The starting design was an 87-residue helical minibinder directed against an HTH arsR-type domain-containing protein. All structures and binding outcomes described here were computed, and none was measured experimentally.

Target sequence: MEPKRLIEDLLGSRARVKILKALALHEELTISLLIQKTKLNHALVSKHLRNLIDADLVQEKKFGRIKIYRYKIENVIARSFQTFLKIWEGEG

Starting binder sequence: MAEELLKAFMNGDFEKAAELIKKLSAEELKKFFLEEVGDEFLADIFVKLAKESPTKAVHFFGLGLAIKKMREINKKKGESDDDDDNQ

Predicted starting complex, target first:
Amino acid sequence: MEPKRLIEDLLGSRARVKILKALALHEELTISLLIQKTKLNHALVSKHLRNLIDADLVQEKKFGRIKIYRYKIENVIARSFQTFLKIWEGEG
Amino acid sequence: MAEELLKAFMNGDFEKAAELIKKLSAEELKKFFLEEVGDEFLADIFVKLAKESPTKAVHFFGLGLAIKKMREINKKKGESDDDDDNQ
């Protein structure tokens, strides 16, 4: 079974998986860095960030005009998903 | 006990969760996954992983919960994400 392809299909979006991977790896990113790292447009990144915030996997932090998006490792599901990615994508 | 497995996972005690998975039968594991995630296809994968690597099974369960949560959010918003992968 190919769990990486299954993940993308079941989460409903390769774009969402790209955003989740970037956040799980870097912990905190601005929307500009998310766009750069994922190669997705602003509207698409914003849409998925809103969904991930609603799912309690991502926190939006504001510093004046700057918004930073933090991966919520205190949420056990987010932490487990981070470990899952390391196990499944770290395999040779 | 399925309640102990869920508590261990939710407390972040993934080592205890893996040990509890070792103690459960394939039928108990499938019932547990179905009750928590509600997807029979994923449950069959979970049971298979539990025999190969309880640690992988623990984190596959975490993936299952994330999938369930995202499906619930998509239903509420009426969104389709299929076209996102073509950008």

Binder helix 5 supplied most of the interface. Its F60, L63 and I67 lay against a hydrophobic surface formed by target L10, L11, F81 and F84, and its H59 hydrogen-bonded to target S80. Toward either end of this helix, binder K56 and K77 formed salt bridges with target E91 and D54, respectively. Binder F9 and F14 covered target V76 and S80, while helix 4 met target L6, L10 and W88. Each mutant was built on and compared with the baseline, the best design up to that point.

## Mutant 1: F41M/E79D

F41M/E79D left predicted binding essentially unchanged. In binder helix 4, F41 had rested against target L6, whereas methionine only grazed target L10. In the C-terminal tail, shortening E79 to aspartate removed a hydrogen bond to target N51. Binder H59 gained contact with target I87, but neither edit was retained.

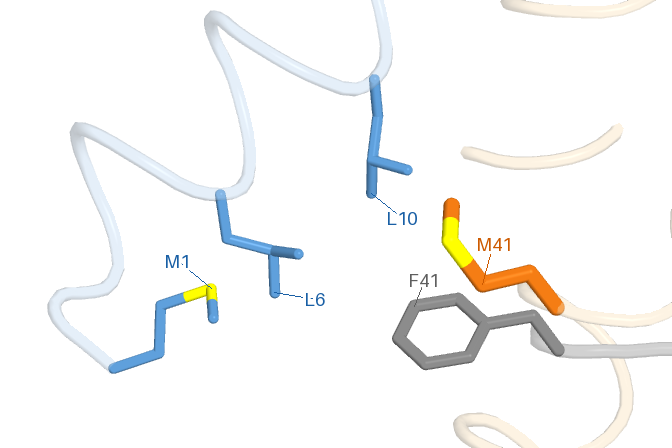
The F41M edit near target M1, L6 and L10, with the old side chain in gray, the new one in orange and target residues in blue. In every panel, a dashed line is a polar contact in that particular model; the text counts only contacts that most of the models share.

## Mutant 2: F14A/M70L

F14A/M70L performed about as well as the baseline in silico and was not kept. Removing the ring from binder helix 2 ended its contact with target V76 and S80, and binder H59 lost its hydrogen bonds to that serine. In helix 5, leucine preserved the methionine's contact with target L52 and exchanged target R16 for A55. The lost interactions appeared dispensable, although one edit may have compensated for the other.

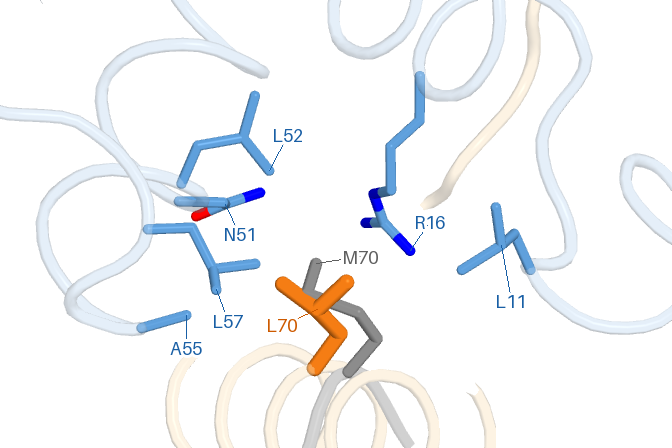
M70L among target L11, R16, N51, L52, A55 and L57.

## Mutant 3: E52Q

E52Q had no appreciable effect on predicted binding and was set aside. Neither glutamate nor glutamine at this helix 4 position made a persistent contact with the target, which probably explains why removing the charge mattered little.

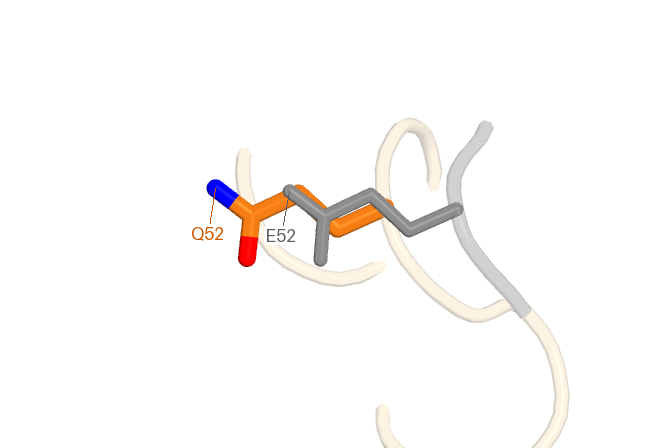
E52Q, with no target residue near enough to be shown.

## Mutant 4: D82E

D82E was an equivalent predicted binder, so the baseline stood. The edit lengthened an acidic tail residue by a methylene group while preserving its charge, and both side chains merely brushed target G12.

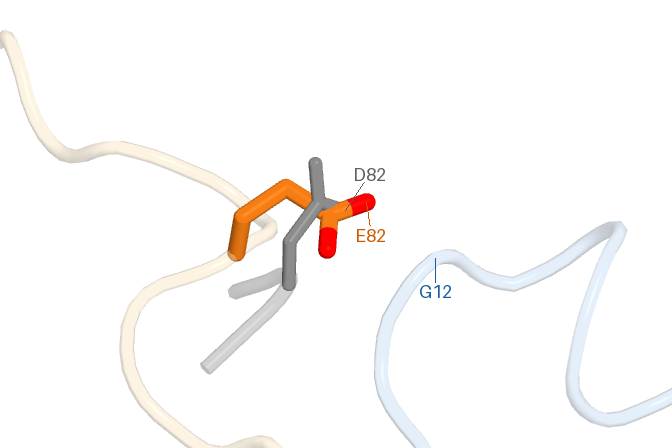
D82E beside target G12.

## Mutant 5: K56N

K56N was predicted to impair binding and was discarded. The helix 5 lysine had lain along target I87 and W88 while pairing its charge with target E91. The shorter, neutral asparagine retained only the I87 contact. Losing both the salt bridge and the tryptophan contact likely outweighed a new contact between binder M70 and target A55.

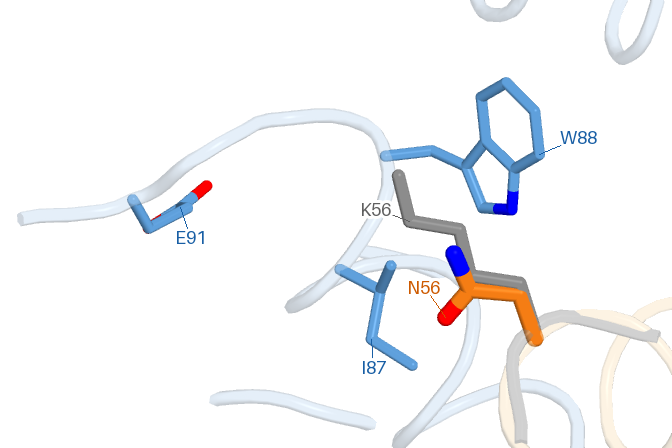
K56N with target I87, W88 and E91.

## Mutant 6: F41I/D85E

Predicted binding was about the same with F41I/D85E, which was not carried forward. Isoleucine gave up the phenylalanine's contact with target L6, and the tail glutamate lost the aspartate's marginal contacts with target S13 and A15. Together with mutant 1, this suggested that binder position 41 did not require an aromatic ring.

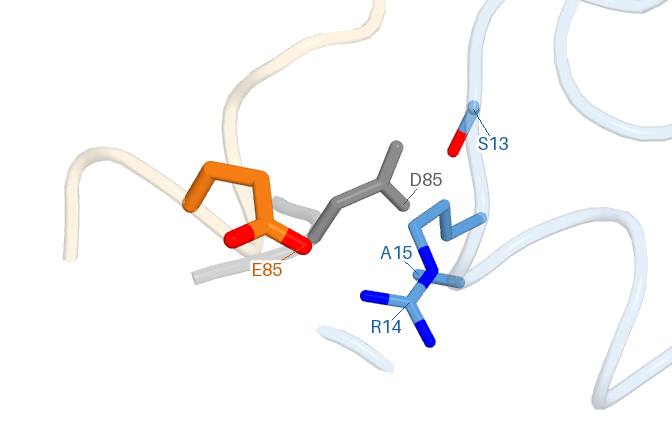
D85E near target S13, R14 and A15.

## Mutant 7: I67V

I67V roughly matched the baseline in silico and was not adopted. The helix 5 isoleucine had contacted target L10 and L11, whereas valine, a carbon smaller, reached only L10. Binder H59 and M70 picked up contacts with target I87 and A55, respectively, possibly offsetting the loss.

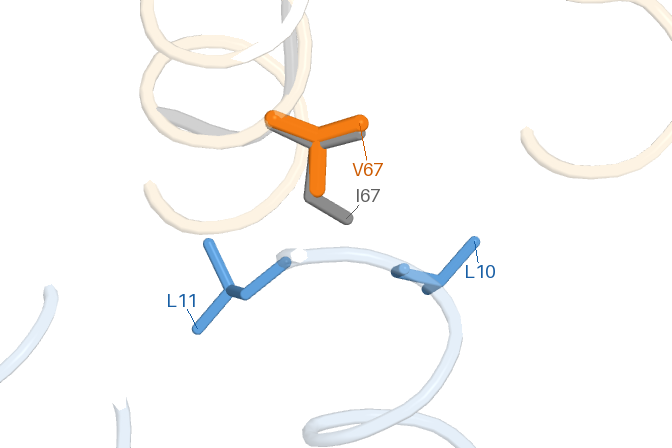
I67V next to target L10 and L11.

## Mutant 8: F9G

F9G was a far poorer predicted binder and was rejected. The helix 1 phenylalanine had covered target V76 and S80. The mutant could not be placed reliably on the target, so its contacts were unknown. Glycine removes the side chain and is unfavorable in helices, so both the interface and the binder's own fold may have suffered.

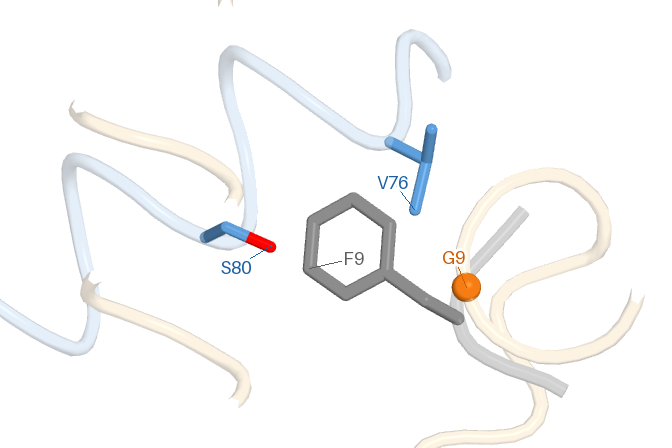
F9G with target V76 and S80.

## Mutant 9: L63H

L63H sharply reduced predicted binding and was dropped. Leucine, in the middle of helix 5, had nestled against target F81 and F84, and no dependable binding orientation emerged with histidine. A plausible cause was the cost of burying a polar imidazole among nonpolar side chains that offer it no good hydrogen-bond partner.

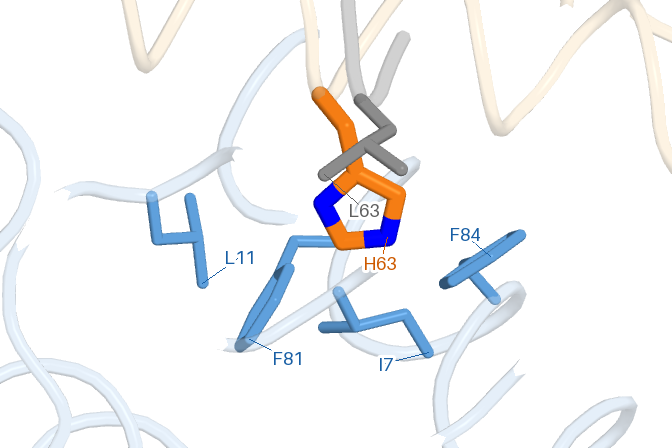
L63H among target I7, L11, F81 and F84.

## Mutant 10: K77Y

K77Y made little difference to predicted binding and was not retained. Lysine, at the end of helix 5, had formed a hydrogen bond to target N51 and a salt bridge to target D54. Tyrosine only skimmed those residues, while binder H59 gained contact with target I87. These polar interactions may have been worth little because water competes for them at an interface rim.

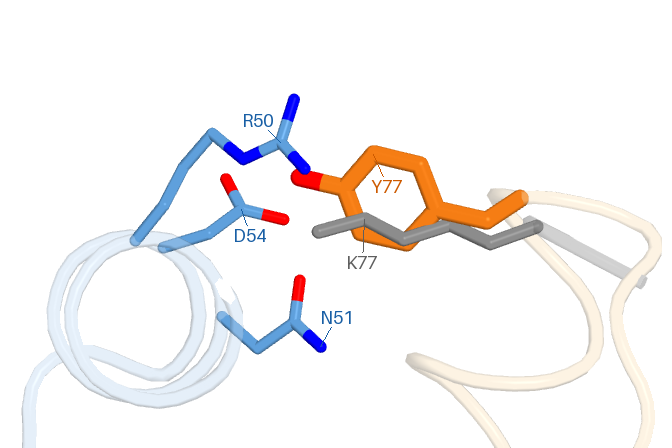
K77Y near target R50, N51 and D54.

## Mutant 11: M70Q

M70Q was a comparable predicted binder, leaving the baseline in place. Methionine had lain against target R16 and L52, whereas glutamine hydrogen-bonded to target N51. This helix 5 site seemed to tolerate a polar side chain, perhaps because a partner was within reach.

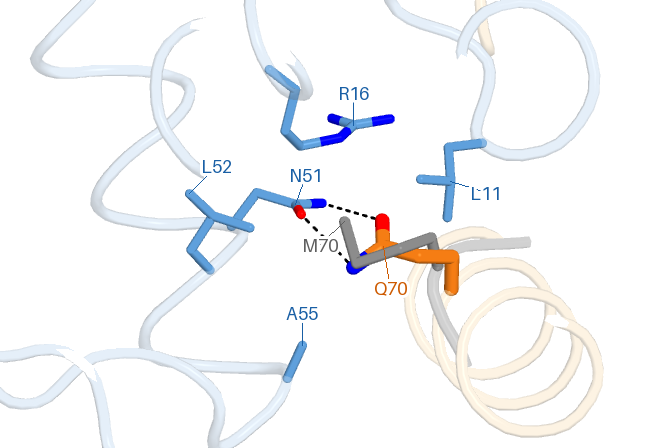
M70Q with target L11, R16, N51, L52 and A55.

## Mutant 12: Q87I

Q87I did not noticeably alter predicted binding and was set aside. The binder's C-terminal glutamine had made only glancing contact with target L44, and isoleucine found no stable partner. The added hydrophobic surface apparently went unused.

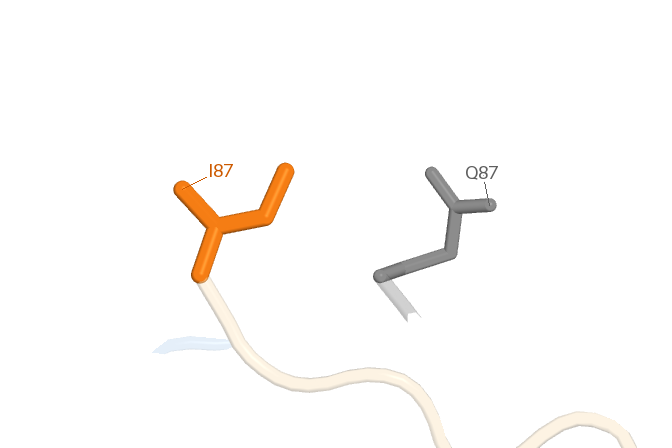
Q87I, with the old binder superimposed on the new pose and no target residue close enough to be drawn.

## Mutant 13: L42M/I67V

L42M/I67V outperformed the baseline in silico and replaced it. Methionine in helix 4 contacted target L10, as leucine had, and valine in helix 5 kept the isoleucine's contacts with target L10 and L11. The contacts therefore did not explain the gain. Because I67V alone had been neutral, the benefit presumably arose from L42M or from the combination, but L42M was not examined separately.

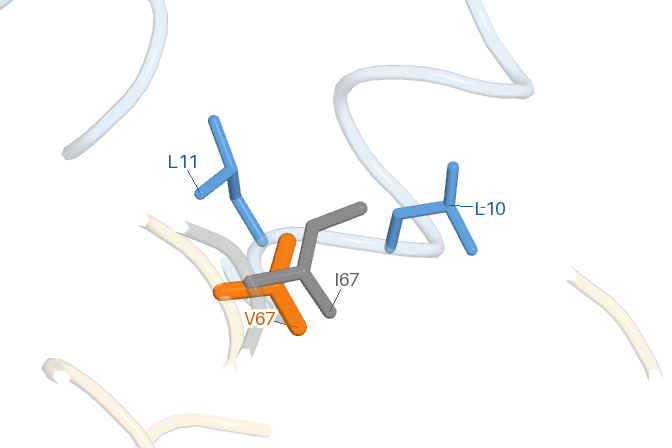
The I67V edit of this pair, beside target L10 and L11.

## Mutant 14: A66I

A66I was predicted to improve binding and joined L42M/I67V in the baseline. The helix 5 alanine had scarcely reached target I77, whereas isoleucine settled among target L11, L57, I77 and F81. The larger aliphatic side chain probably filled a vacant hydrophobic pocket, more than making up for a lost contact between binder F9 and target V76.

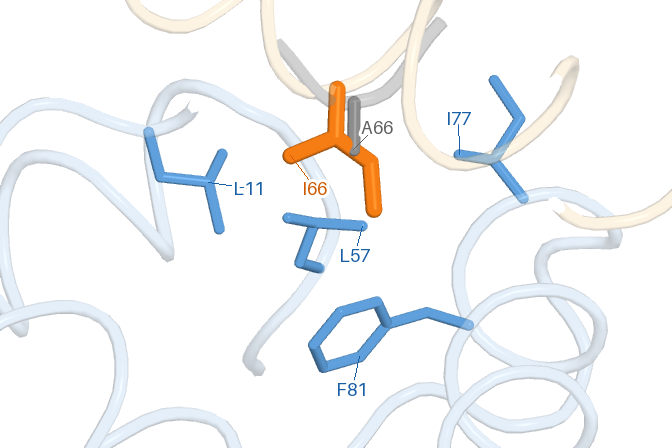
A66I among target L11, L57, I77 and F81.

## Mutant 15: M42G/I66F

M42G/I66F greatly underperformed the baseline in silico and was discarded. Glycine abolished the methionine's contact with target L10. Phenylalanine kept the isoleucine's contacts with target L11, L57 and I77 and extended to target L20 and L52, but lost target F81. Glycine may have loosened helix 4, or the ring may have been too bulky for the pocket; the effects could not be separated.

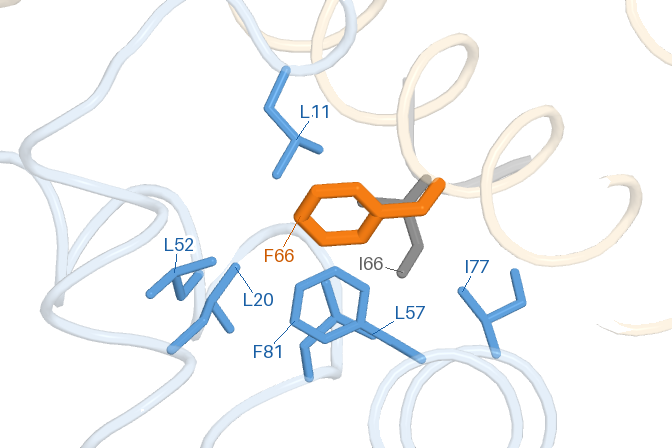
I66F with target L11, L20, L52, L57, I77 and F81.

## Mutant 16: E79L

With E79L, predicted binding was effectively unchanged, and the edit was not kept. The tail glutamate had contacted target K47 and hydrogen-bonded to target N51, while leucine made no lasting contact. Elsewhere, binder F41 and I45 gained contact with target L6, and binder I73 lost contact with target N51. As in mutant 1, the tail's hydrogen bond appeared expendable.

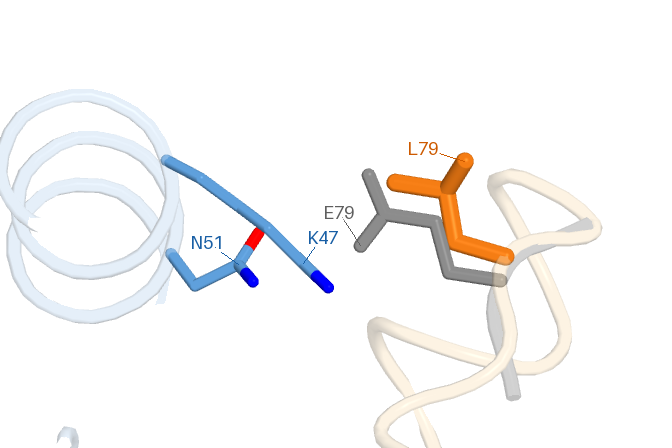
E79L near target K47 and N51.

## Mutant 17: M10L

M10L was on a par with the baseline in silico and was not adopted. Both hydrophobic side chains at this helix 1 position lay at the limit of contact with target V76. The hydrogen bond from binder E79 to target N51 disappeared, again without evident cost.

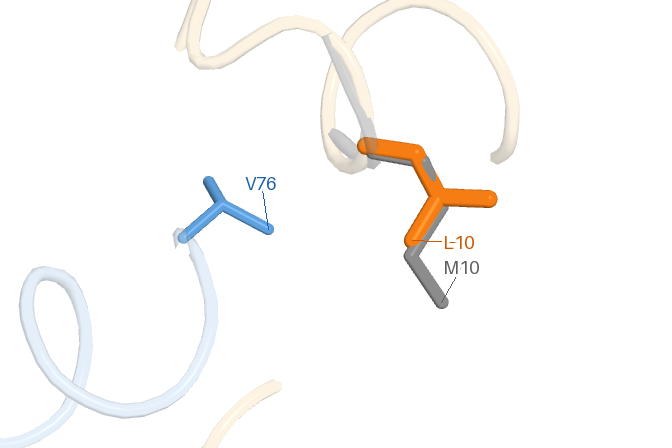
M10L beside target V76.

## Mutant 18: I66V/K69R

I66V/K69R gave similar predicted binding, so the baseline stood. Valine kept the isoleucine's contacts with target L57 and F81 but not with L11 or I77, and binder L63 also lost target L11. A turn further along helix 5, arginine preserved the lysine's contact with target A55 and added a hydrogen bond to the backbone of target D54. That bond may have offset looser packing, or both edits may have been nearly neutral.

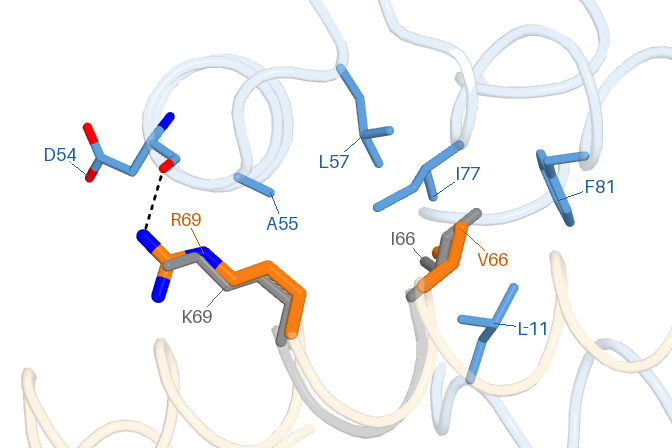
I66V/K69R with target L11, D54, A55, L57, I77 and F81.

## Mutant 19: L49F

L49F was a better predicted binder and became the baseline. The helix 4 leucine had contacted target W88, whereas phenylalanine lay against target E2 and F84. Binder K56 gained contact with target W88, and binder H59 lost its hydrogen bond to the backbone of target S80. The improvement may have come from the larger ring extending the hydrophobic cluster around target F84.

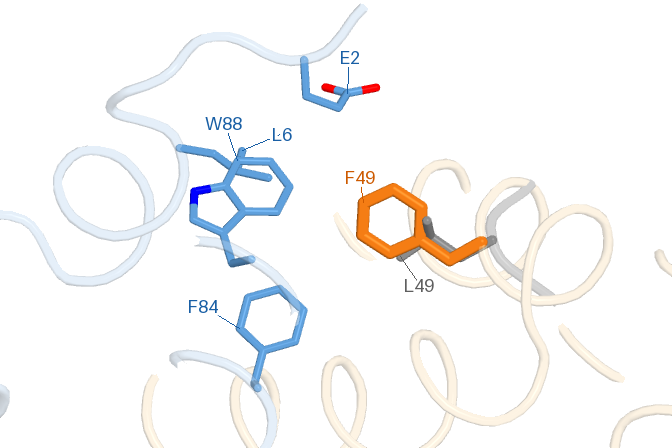
L49F among target E2, L6, F84 and W88.

## The resulting design

The best design carried L42M/L49F/A66I/I67V. It was a far better predicted binder than the starting design, and its interface was modelled with confidence.

Final binder sequence: MAEELLKAFMNGDFEKAAELIKKLSAEELKKFFLEEVGDEFMADIFVKFAKESPTKAVHFFGLGLIVKKMREINKKKGESDDDDDNQ

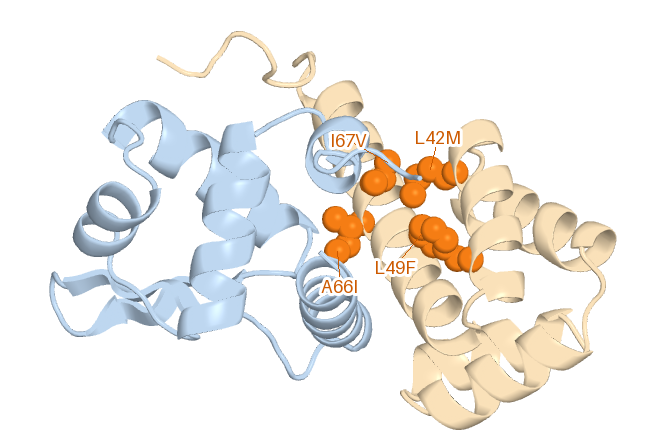
The final complex, with the target in pale blue, the binder in pale orange and side chains that differ from the starting design as orange spheres.

## What the predictions favored

The predictions favored close hydrophobic coverage of target L10, L11, L57, I77, F81 and F84. On binder helix 5, this meant leucine at 63, isoleucine rather than alanine at 66, and a branched aliphatic residue at 67. Binder H59 and F60 remained in contact but were never varied. Helix 4 did best with phenylalanine at 49 and with methionine at 42, the latter alongside V67. Around this core, the predictions favored keeping the ring of binder F9 against target S80 and the long, positively charged K56 opposite target E91.

The edits to avoid were glycine at binder position 9, histidine at 63, asparagine at 56 and the M42G/I66F combination. Binder positions 10, 14, 41, 52, 69, 70 and 77 and the C-terminal tail tolerated the edits tried, alone or in pairs, without predicted benefit. Every predicted gain came from reshaping nonpolar side chains on helices 4 and 5 that faced the target's hydrophobic surface.